# Substitutions in a minibinder for GrpE

The target is GrpE from Desulfonatronospira, a member of the family of nucleotide exchange factors for the chaperone DnaK. The site is a mostly helical surface with many nonpolar and aromatic side chains.

Target sequence: MSIWSKLAGLFKTSPDRQEDTEEQEEQNDLQVIQEMIRNLQKRERRQAQNIERMLHELGARMDRLQAQMNAGLPMQAITSFTDSLSIYYLRNHESDQALNQVWSRYTALLQEMGIEPILDLKEKFDDTRHHACDTRQHPDYPENTILEVVRPGLMVSGRVTRPAVVVINKPGNGEPGHPEPSLHREQV

Starting binder, 66 residues: MKSDEELEKEYEERMKEFEENHRKMDEEYKKNPGSEKAIELIIINLKMLIELLKVFFEIKIRKLMK

Co-folded model of the target and the binder:
Amino acid sequence: MSIWSKLAGLFKTSPDRQEDTEEQEEQNDLQVIQEMIRNLQKRERRQAQNIERMLHELGARMDRLQAQMNAGLPMQAITSFTDSLSIYYLRNHESDQALNQVWSRYTALLQEMGIEPILDLKEKFDDTRHHACDTRQHPDYPENTILEVVRPGLMVSGRVTRPAVVVINKPGNGEPGHPEPSLHREQV
Amino acid sequence: MKSDEELEKEYEERMKEFEENHRKMDEEYKKNPGSEKAIELIIINLKMLIELLKVFFEIKIRKLMK
């Protein structure tokens, strides 16, 4: 900070032993502005609270409408068909174009109803979506990779209502089916 | 133009038809996985499910409009 900055500061803040009407009006104007800001903030908070209440009420009405539309859906039939088709799809999708088209059309239909099957074959295990019922050792996949889908899961309206039952990869010590390398050196 | 009672009856009939065809689909899949007949039954079952759902939502829309 230079000496010129200090001198300029003294010039700007000329001491005033008498408060003039100009300083009184500026102080009054600042108080009015501060009060206006407080009033706007108070009004903004009231408006935010009103909007939040309206959004909550709208959300509750939309949830009730969706529940009314979905009430009595044949979920046993939907779940049973999804289970059958998921297994068939998982086994044959690479070789059967007609099956792939059927699966795509069906899952799009389910999505419009807020329903998503959980398959996740060859993906990483996620305990919010899957339940591991067994493990297998497969050297070509990372640990916790889903190796088999025993039963598909189901997500309804963004909530997992039934986890997928899966078999996950636990390659062990990283040497499934391999002899211990350190012992090989002793046998030379 | 169907009455509400006619729609409810149609829903029940379509449900029974869907369930029977689903059973046939599962039996064919177990015997001949990936067969042309199994695929045909899957397509028929999907069409039956779509028609069932159309009737279901028609009934629901009428109830909500009342």
């Amino acid at each position: 900070m230079s000496i010129w900055s200090k001198l300029a500061g003294l010039f700007k803040t000329s001491p005033d032993r008498q408060e003039d009407t100009e300083e009184q009006e500026e102080q009054n104007d600042l108080q009015v502005i501060q009060e206006m800001i407080r009033n706007l903030q108070k009004r903004e908070r009231r408006q935010a609270q009103n909007i939040e209440r309206m959004l909550h009420e709208l959300g509750a009405r939309m949830d009730r409408l969706q529940a009314q539309m979905n009430a009595g859906l044949p979920m046993q039939a939907i779940t049973s068909f999804t289970d059958s088709l998921s297994i068939y799809y998982l086994r044959n999708h690479e070789s059967d174009q007609a099956l792939n088209q059927v699966w795509s059309r069906y899952t799009a239909l389910l999505q419009e109803m807020g329903i998503e099957p959980i398959l996740d074959l060859k993906e990483k295990f996620d305990d919010t979506r899957h339940h591991a019922c067994d493990t297998r050792q497969h050297p070509d996949y990372p640990e916790n990779t889903i190796l088999e889908v025993v039963r598909p899961g189901l997500m309804v309206s963004g909530r997992v209502t039934r986890p997928a039952v899966v078999v996950i990869n636990k390659p062990g010590n990283g040497e499934p089916g391999h002899p211990e390398p350190s012992l090989h050196r002793e046998q030379v | 133009m169907k009455s509400d009672e006619e729609l409810e009856k149609e829903y029940e009939e379509r449900m029974k038809e869907f369930e029977e065809n689903h059973r046939k689909m599962d039996e064919e899949y177990k015997k001949n996985p990936g067969s042309e007949k199994a695929i045909e039954l899957i397509i028929i079952n999907l069409k039956m499910l779509i028609e069932l759902l159309k009737v279901f939502f028609e009934i629901k829309i009428r109830k909500l409009m009342k």

All structures and binding effects here are inferred by computation rather than observed. Each candidate is made from, and compared with, the best design so far, called the reference. Every substitution is in the binder. Residues named below belong to the binder if numbered up to 64, and otherwise to the target.

## Candidate 1

With p.Ser35Trp, is predicted binding tightened or loosened? Greatly loosened, by the look of it.

Ser35, in a binder loop, only grazes the target's Tyr88. With tryptophan, no reliable complex emerges. The bulky ring may not fit the loop, but there are no contacts to confirm this.

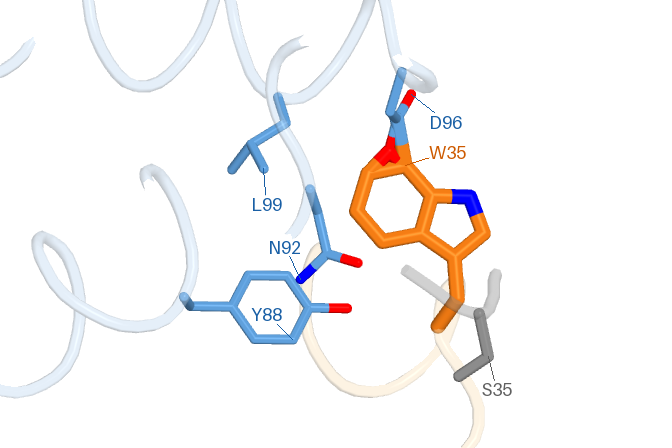
p.Ser35Trp near Tyr88 and Asn92, with the old side chain gray, the new one orange and target residues blue. These views use one predicted model apiece and draw its polar contacts as dashes; the text goes by what most predictions agree on, which may be fewer bonds.

## Candidate 2

Good or bad for predicted binding: p.Ile39Met + p.Ile42Leu? Neither, so the reference stays.

Both lie in helix 2. Met39 keeps isoleucine's contacts with the target's Tyr88 and Leu99, while Leu42 keeps Leu85 and Tyr88 and adds Phe81. The swaps could be individually neutral or could cancel.

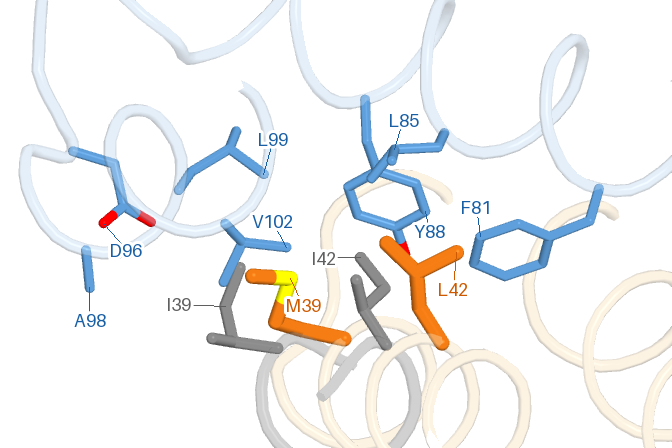
p.Ile39Met + p.Ile42Leu with Phe81, Leu85, Tyr88 and Leu99.

## Candidate 3

Is p.Leu49Met + p.Phe57Leu expected to weaken or strengthen the association? To weaken it sharply.

In helix 2, Leu49 rests against the target's Phe81 and Tyr106, and Phe57 against Met69 and Met113. The candidate has no dependable binding arrangement. Added flexibility at 49 or the lost ring at 57 could be responsible.

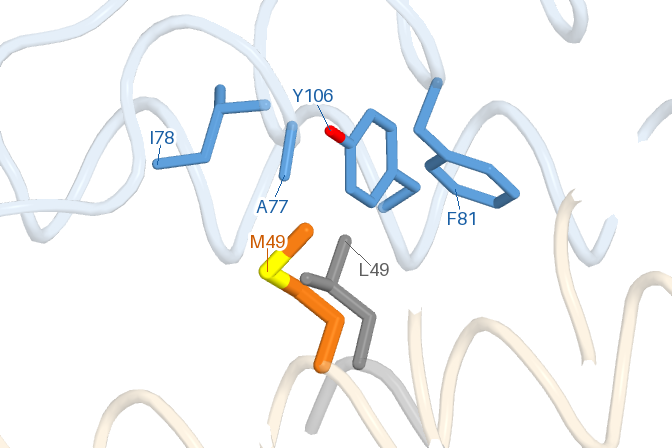
p.Leu49Met with Ala77, Phe81 and Tyr106.

## Candidate 4

What happens to modelled binding if we go with p.Leu46Phe? It improves, and this becomes the reference.

Leu46, in helix 2, touches the target's Phe81 and Tyr106. Phenylalanine keeps both and reaches Val102 and Arg105, although binder Ile43 loses Val102. Binder His22 also gains a hydrogen bond to the backbone of Ser80. The larger ring probably fills this partly aromatic patch more completely.

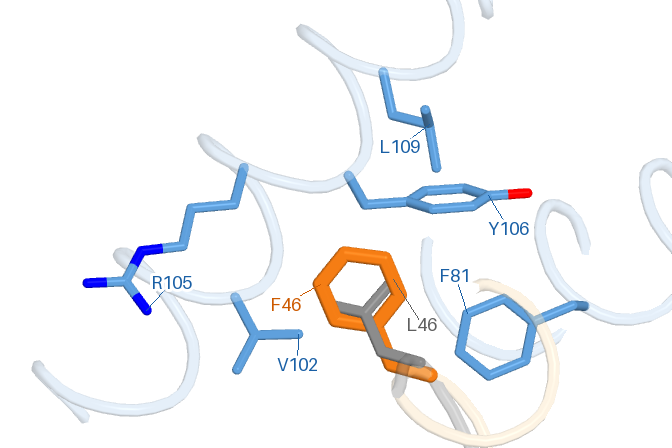
p.Leu46Phe among Phe81, Val102, Arg105 and Tyr106.

## Candidate 5

Identify the impact of p.Ile42Leu on predicted binding strength. It decreases, and the reference stands.

Ile42 lies against the target's Tyr88, and leucine adds Phe81 and Leu85. However, binder His22 and Met25 lose Phe81, and Phe46 loses Arg105. Leucine branches farther from the backbone and may disturb its neighbours' packing.

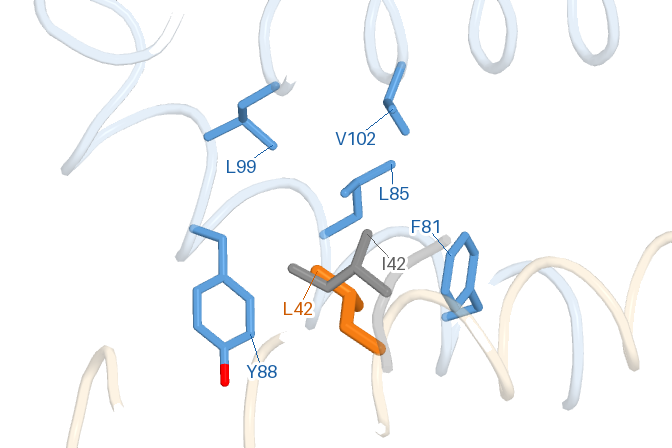
p.Ile42Leu with Phe81, Leu85 and Tyr88.

## Candidate 6

With p.Ile50Phe, is modelled binding tightened or loosened? Much loosened, it appears.

Ile50, in helix 2, just brushes the target's Leu109. Phenylalanine yields no credible complex, so perhaps the gap is too small for a ring.

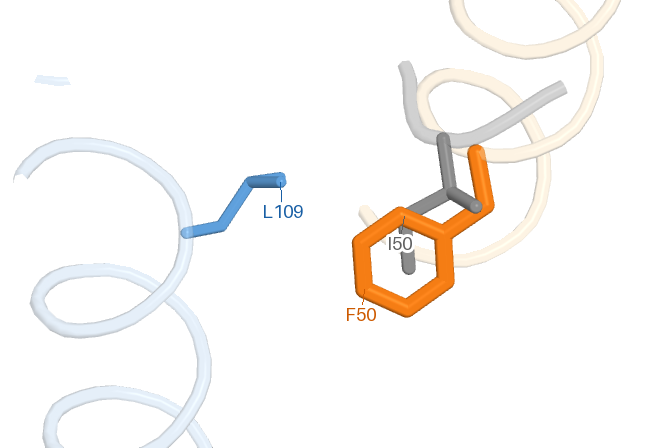
p.Ile50Phe near Leu109, laid onto the earlier design's pose.

## Candidate 7

Good or bad for predicted binding: p.Ile39Met? Good, and it joins Phe46 in the reference.

In the current reference, Ile39 only skims the target's Asp96 and Leu99. Methionine settles against Ala98 and Leu99. Its longer, unbranched chain plausibly reaches nonpolar surface that isoleucine now misses.

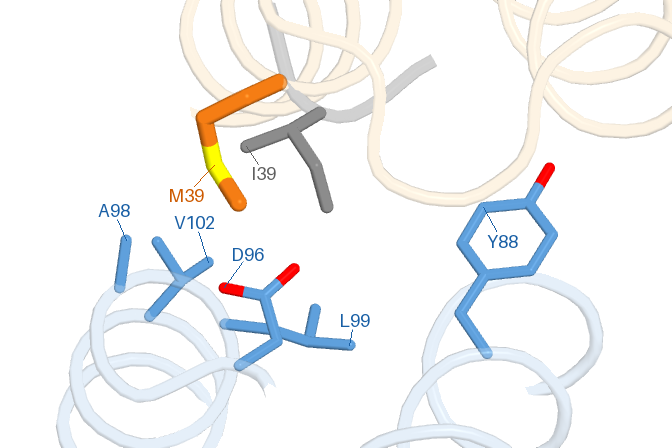
p.Ile39Met with Asp96, Ala98 and Leu99.

## Candidate 8

With Met39 in place, does p.Ile42Leu weaken or strengthen the computed association? It weakens it.

Leucine again adds the target's Phe81 and Leu85 to Tyr88, while binder His22 loses Phe81 and Met25 loses both Phe81 and Tyr88. In hindsight, candidate 2 may have balanced a helpful methionine against a costly leucine.

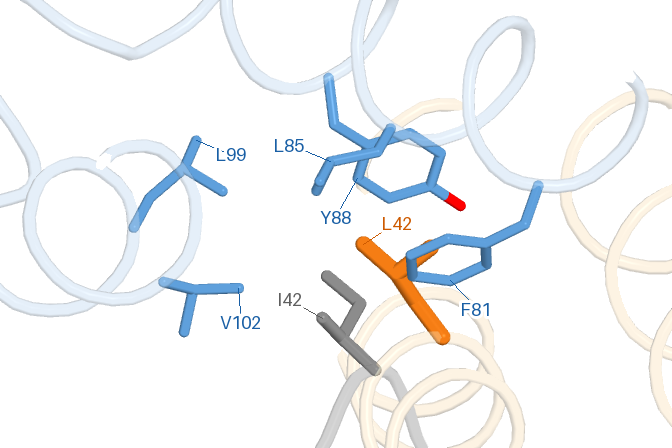
p.Ile42Leu beside Phe81, Leu85 and Tyr88.

## Candidate 9

What happens to predicted binding with p.Ala38His + p.Ile42Leu? It gets much weaker.

Ala38, in helix 2, has no lasting target contact, whereas histidine meets Tyr88. Leu42 shows the same gains, with the same losses at binder His22 and Met25. The drop exceeds that of leucine alone, suggesting that histidine adds a cost, perhaps by crowding Tyr88.

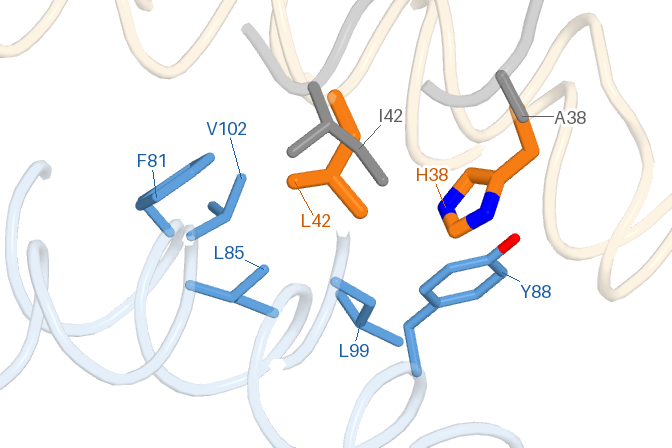
p.Ala38His + p.Ile42Leu with Phe81, Leu85 and Tyr88.

## Candidate 10

Identify the impact of p.Tyr11Phe + p.Lys60His on computed binding strength. It increases, and both are carried forward.

In helix 1, Tyr11 scarcely reaches the target's Pro74, while phenylalanine rests on it, a favorable pairing of nonpolar rings. In helix 2, Lys60 touches Met69 and hydrogen-bonds to the backbone of Gln68 and Ala71. Histidine trades these for packing against Gln68. Binder Leu49 also gains Ala77, and Leu64 gains Leu65. Neither substitution can be credited separately.

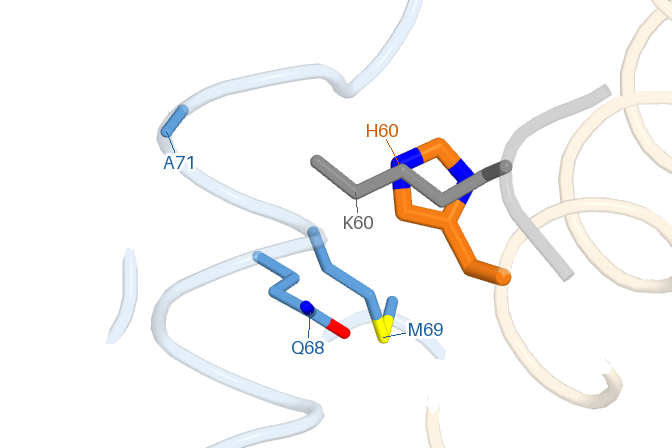
p.Lys60His with Gln68, Met69 and Ala71.

## Candidate 11

With p.Asn45Gly, is predicted binding tightened or loosened? Loosened considerably.

Asn45, in helix 2, leans on the target's Phe81, which glycine hardly touches. Binder Phe46 loses Val102, Leu49 loses Ala77, and His22 loses its bond to the Ser80 backbone. Glycine probably leaves a hollow and may destabilize the helix.

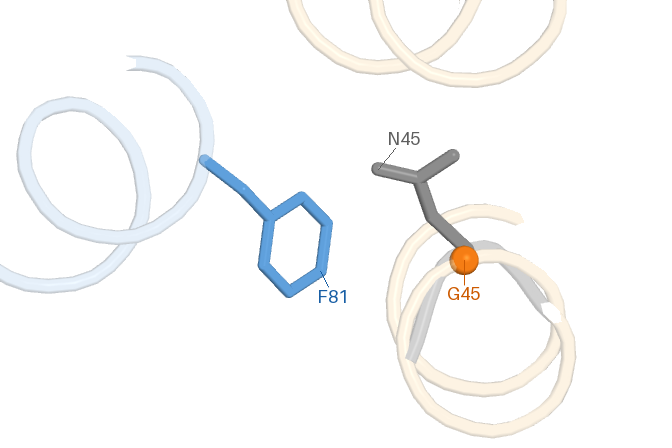
p.Asn45Gly beside Phe81, with the old binder laid onto the new pose.

## Candidate 12

Good or bad for modelled binding: p.Ile42Leu, now alongside Phe11 and His60? Very bad.

Ile42 still sits against the target's Tyr88, but this time leucine gives no trustworthy complex. The direction matches its earlier solo tests, though the contacts do not explain the steeper fall.

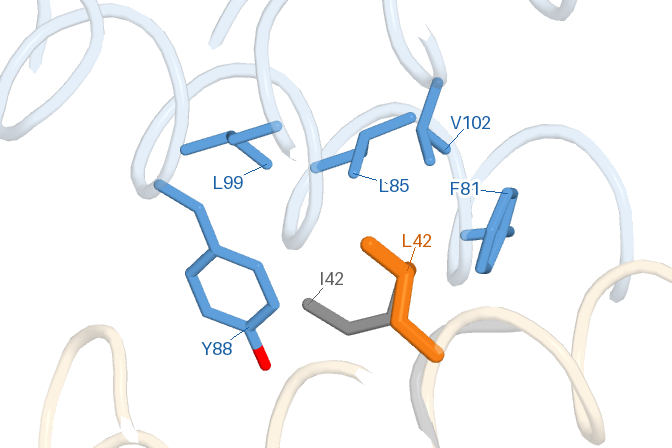
p.Ile42Leu near Phe81, Leu85 and Tyr88, laid onto the earlier design's pose.

## Candidate 13

Does p.Ile42Ser + p.Ile50Phe weaken or strengthen the predicted association? It weakens it severely.

No convincing complex forms in the model. Small, polar serine would presumably give up isoleucine's contact with the target's Tyr88. However, Phe50, near Leu109, was already very damaging alone, so serine's share is unknown.

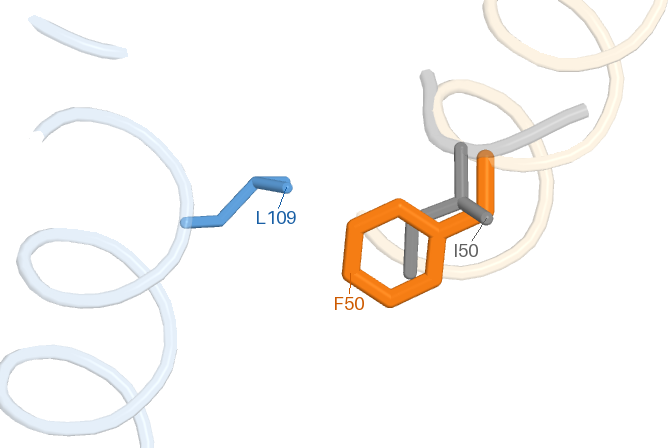
p.Ile50Phe beside Leu109, laid onto the earlier design's pose.

## Candidate 14

What happens to computed binding with p.Tyr29Met? It is roughly unchanged, so Tyr29 stays.

Tyr29, in helix 1, lies against the target's Tyr88 and hydrogen-bonds to Asn92. Methionine loses that bond but touches Ser84 and Tyr88, and the binder shifts. Binder Asp26 loses its hydrogen bond to Tyr88, while the Gly34 backbone gains one. Such exchanges seem to balance.

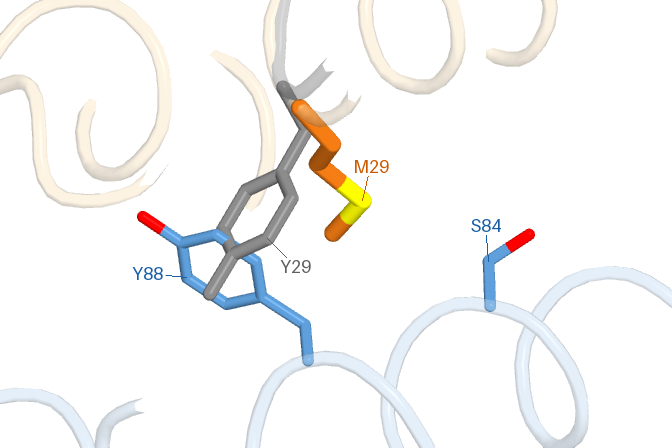
p.Tyr29Met with Ser84 and Tyr88, with the old binder laid onto the new pose.

## Candidate 15

Identify the impact of p.Ile42Leu + p.Phe56His on predicted binding strength. It decreases steeply.

Leu42 leaves the target's Tyr88 for Phe81, Leu85 and Val102, and binder Tyr29 loses its bond to Asn92. In helix 2, Phe56 covers Met69, Gly72, Leu73 and Pro74. Histidine keeps these, except that it meets Met69 through a backbone hydrogen bond. A polar ring may suit this patch poorly, but leucine alone could account for the fall.

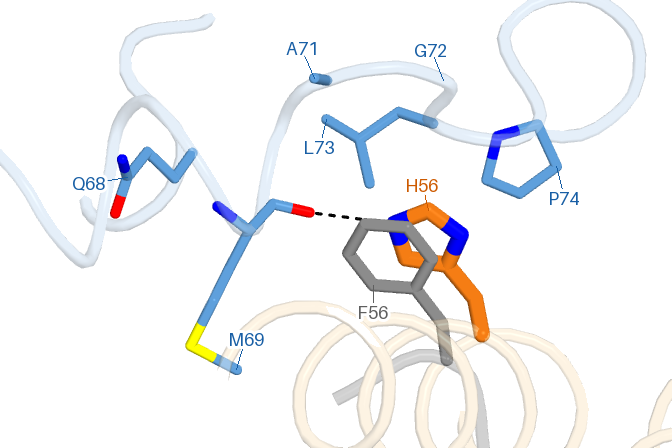
p.Phe56His with Met69, Gly72, Leu73 and Pro74.

## Candidate 16

With p.Tyr29Ala + p.Gly34Ser, is modelled binding tightened or loosened? Greatly loosened, with no reliable complex.

Alanine is probably too short to replace Tyr29 against the target's Tyr88, as methionine could. Gly34, which only grazes Asp96, may provide loop flexibility that serine lacks. Either change could be responsible.

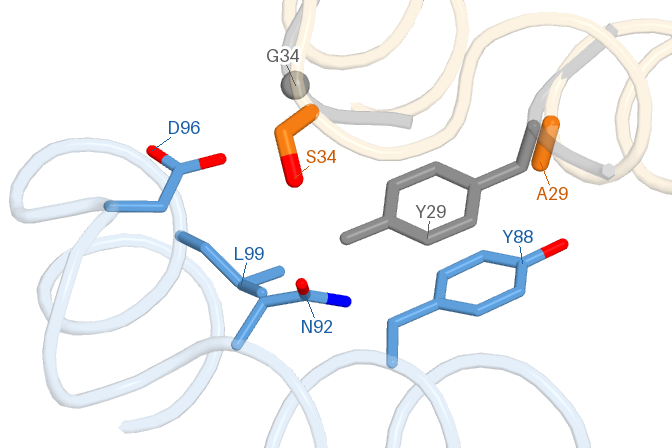
p.Tyr29Ala + p.Gly34Ser near Tyr88, Asn92 and Asp96, laid onto the earlier design's pose.

## Candidate 17

Good or bad for predicted binding: p.Ala38His? Very bad.

Ala38 makes no steady target contact, yet histidine here leaves no dependable binding arrangement. Together with candidate 9, this suggests little room near the target's Tyr88.

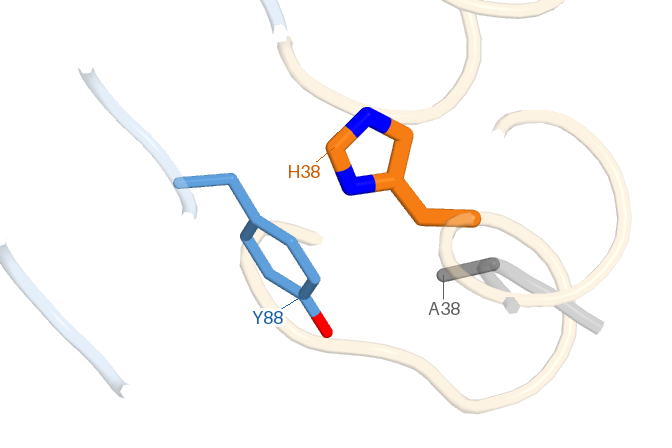
p.Ala38His beside Tyr88.

## What this target wants from a binder

The best design is candidate 10, carrying p.Tyr11Phe + p.Ile39Met + p.Leu46Phe + p.Lys60His. It has a confidently modelled interface and is predicted to bind far better than the start.

Final sequence: MKSDEELEKEFEERMKEFEENHRKMDEEYKKNPGSEKAMELIIINFKMLIELLKVFFEIHIRKLMK

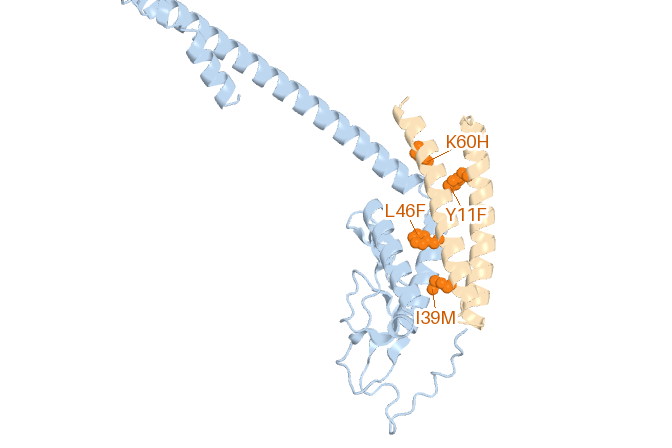
The final complex, with the target pale blue, the binder pale orange and side chains that differ from the start as orange spheres.

The predictions favor close, largely nonpolar packing around the target's Phe81, Tyr88 and Tyr106. The clearest preferences in the binder are an aromatic ring at 46, methionine at 39 reaching Ala98 and Leu99, isoleucine rather than leucine at 42, and a side chain at 45 to meet Phe81. Position 29 accepts tyrosine or methionine against Tyr88.

Phe11 and His60 are favored as a pair. Binder Leu49, Phe56 and Phe57 supply further nonpolar contact, while His22 and Asp26 hydrogen-bond to the target's Ser84, though none of these is tested alone.

The predictions argue against tryptophan at 35, histidine at 38, glycine at 45 and phenylalanine at 50. They also disfavor a side chain that gains contacts while its neighbours lose theirs, as leucine at 42 repeatedly does.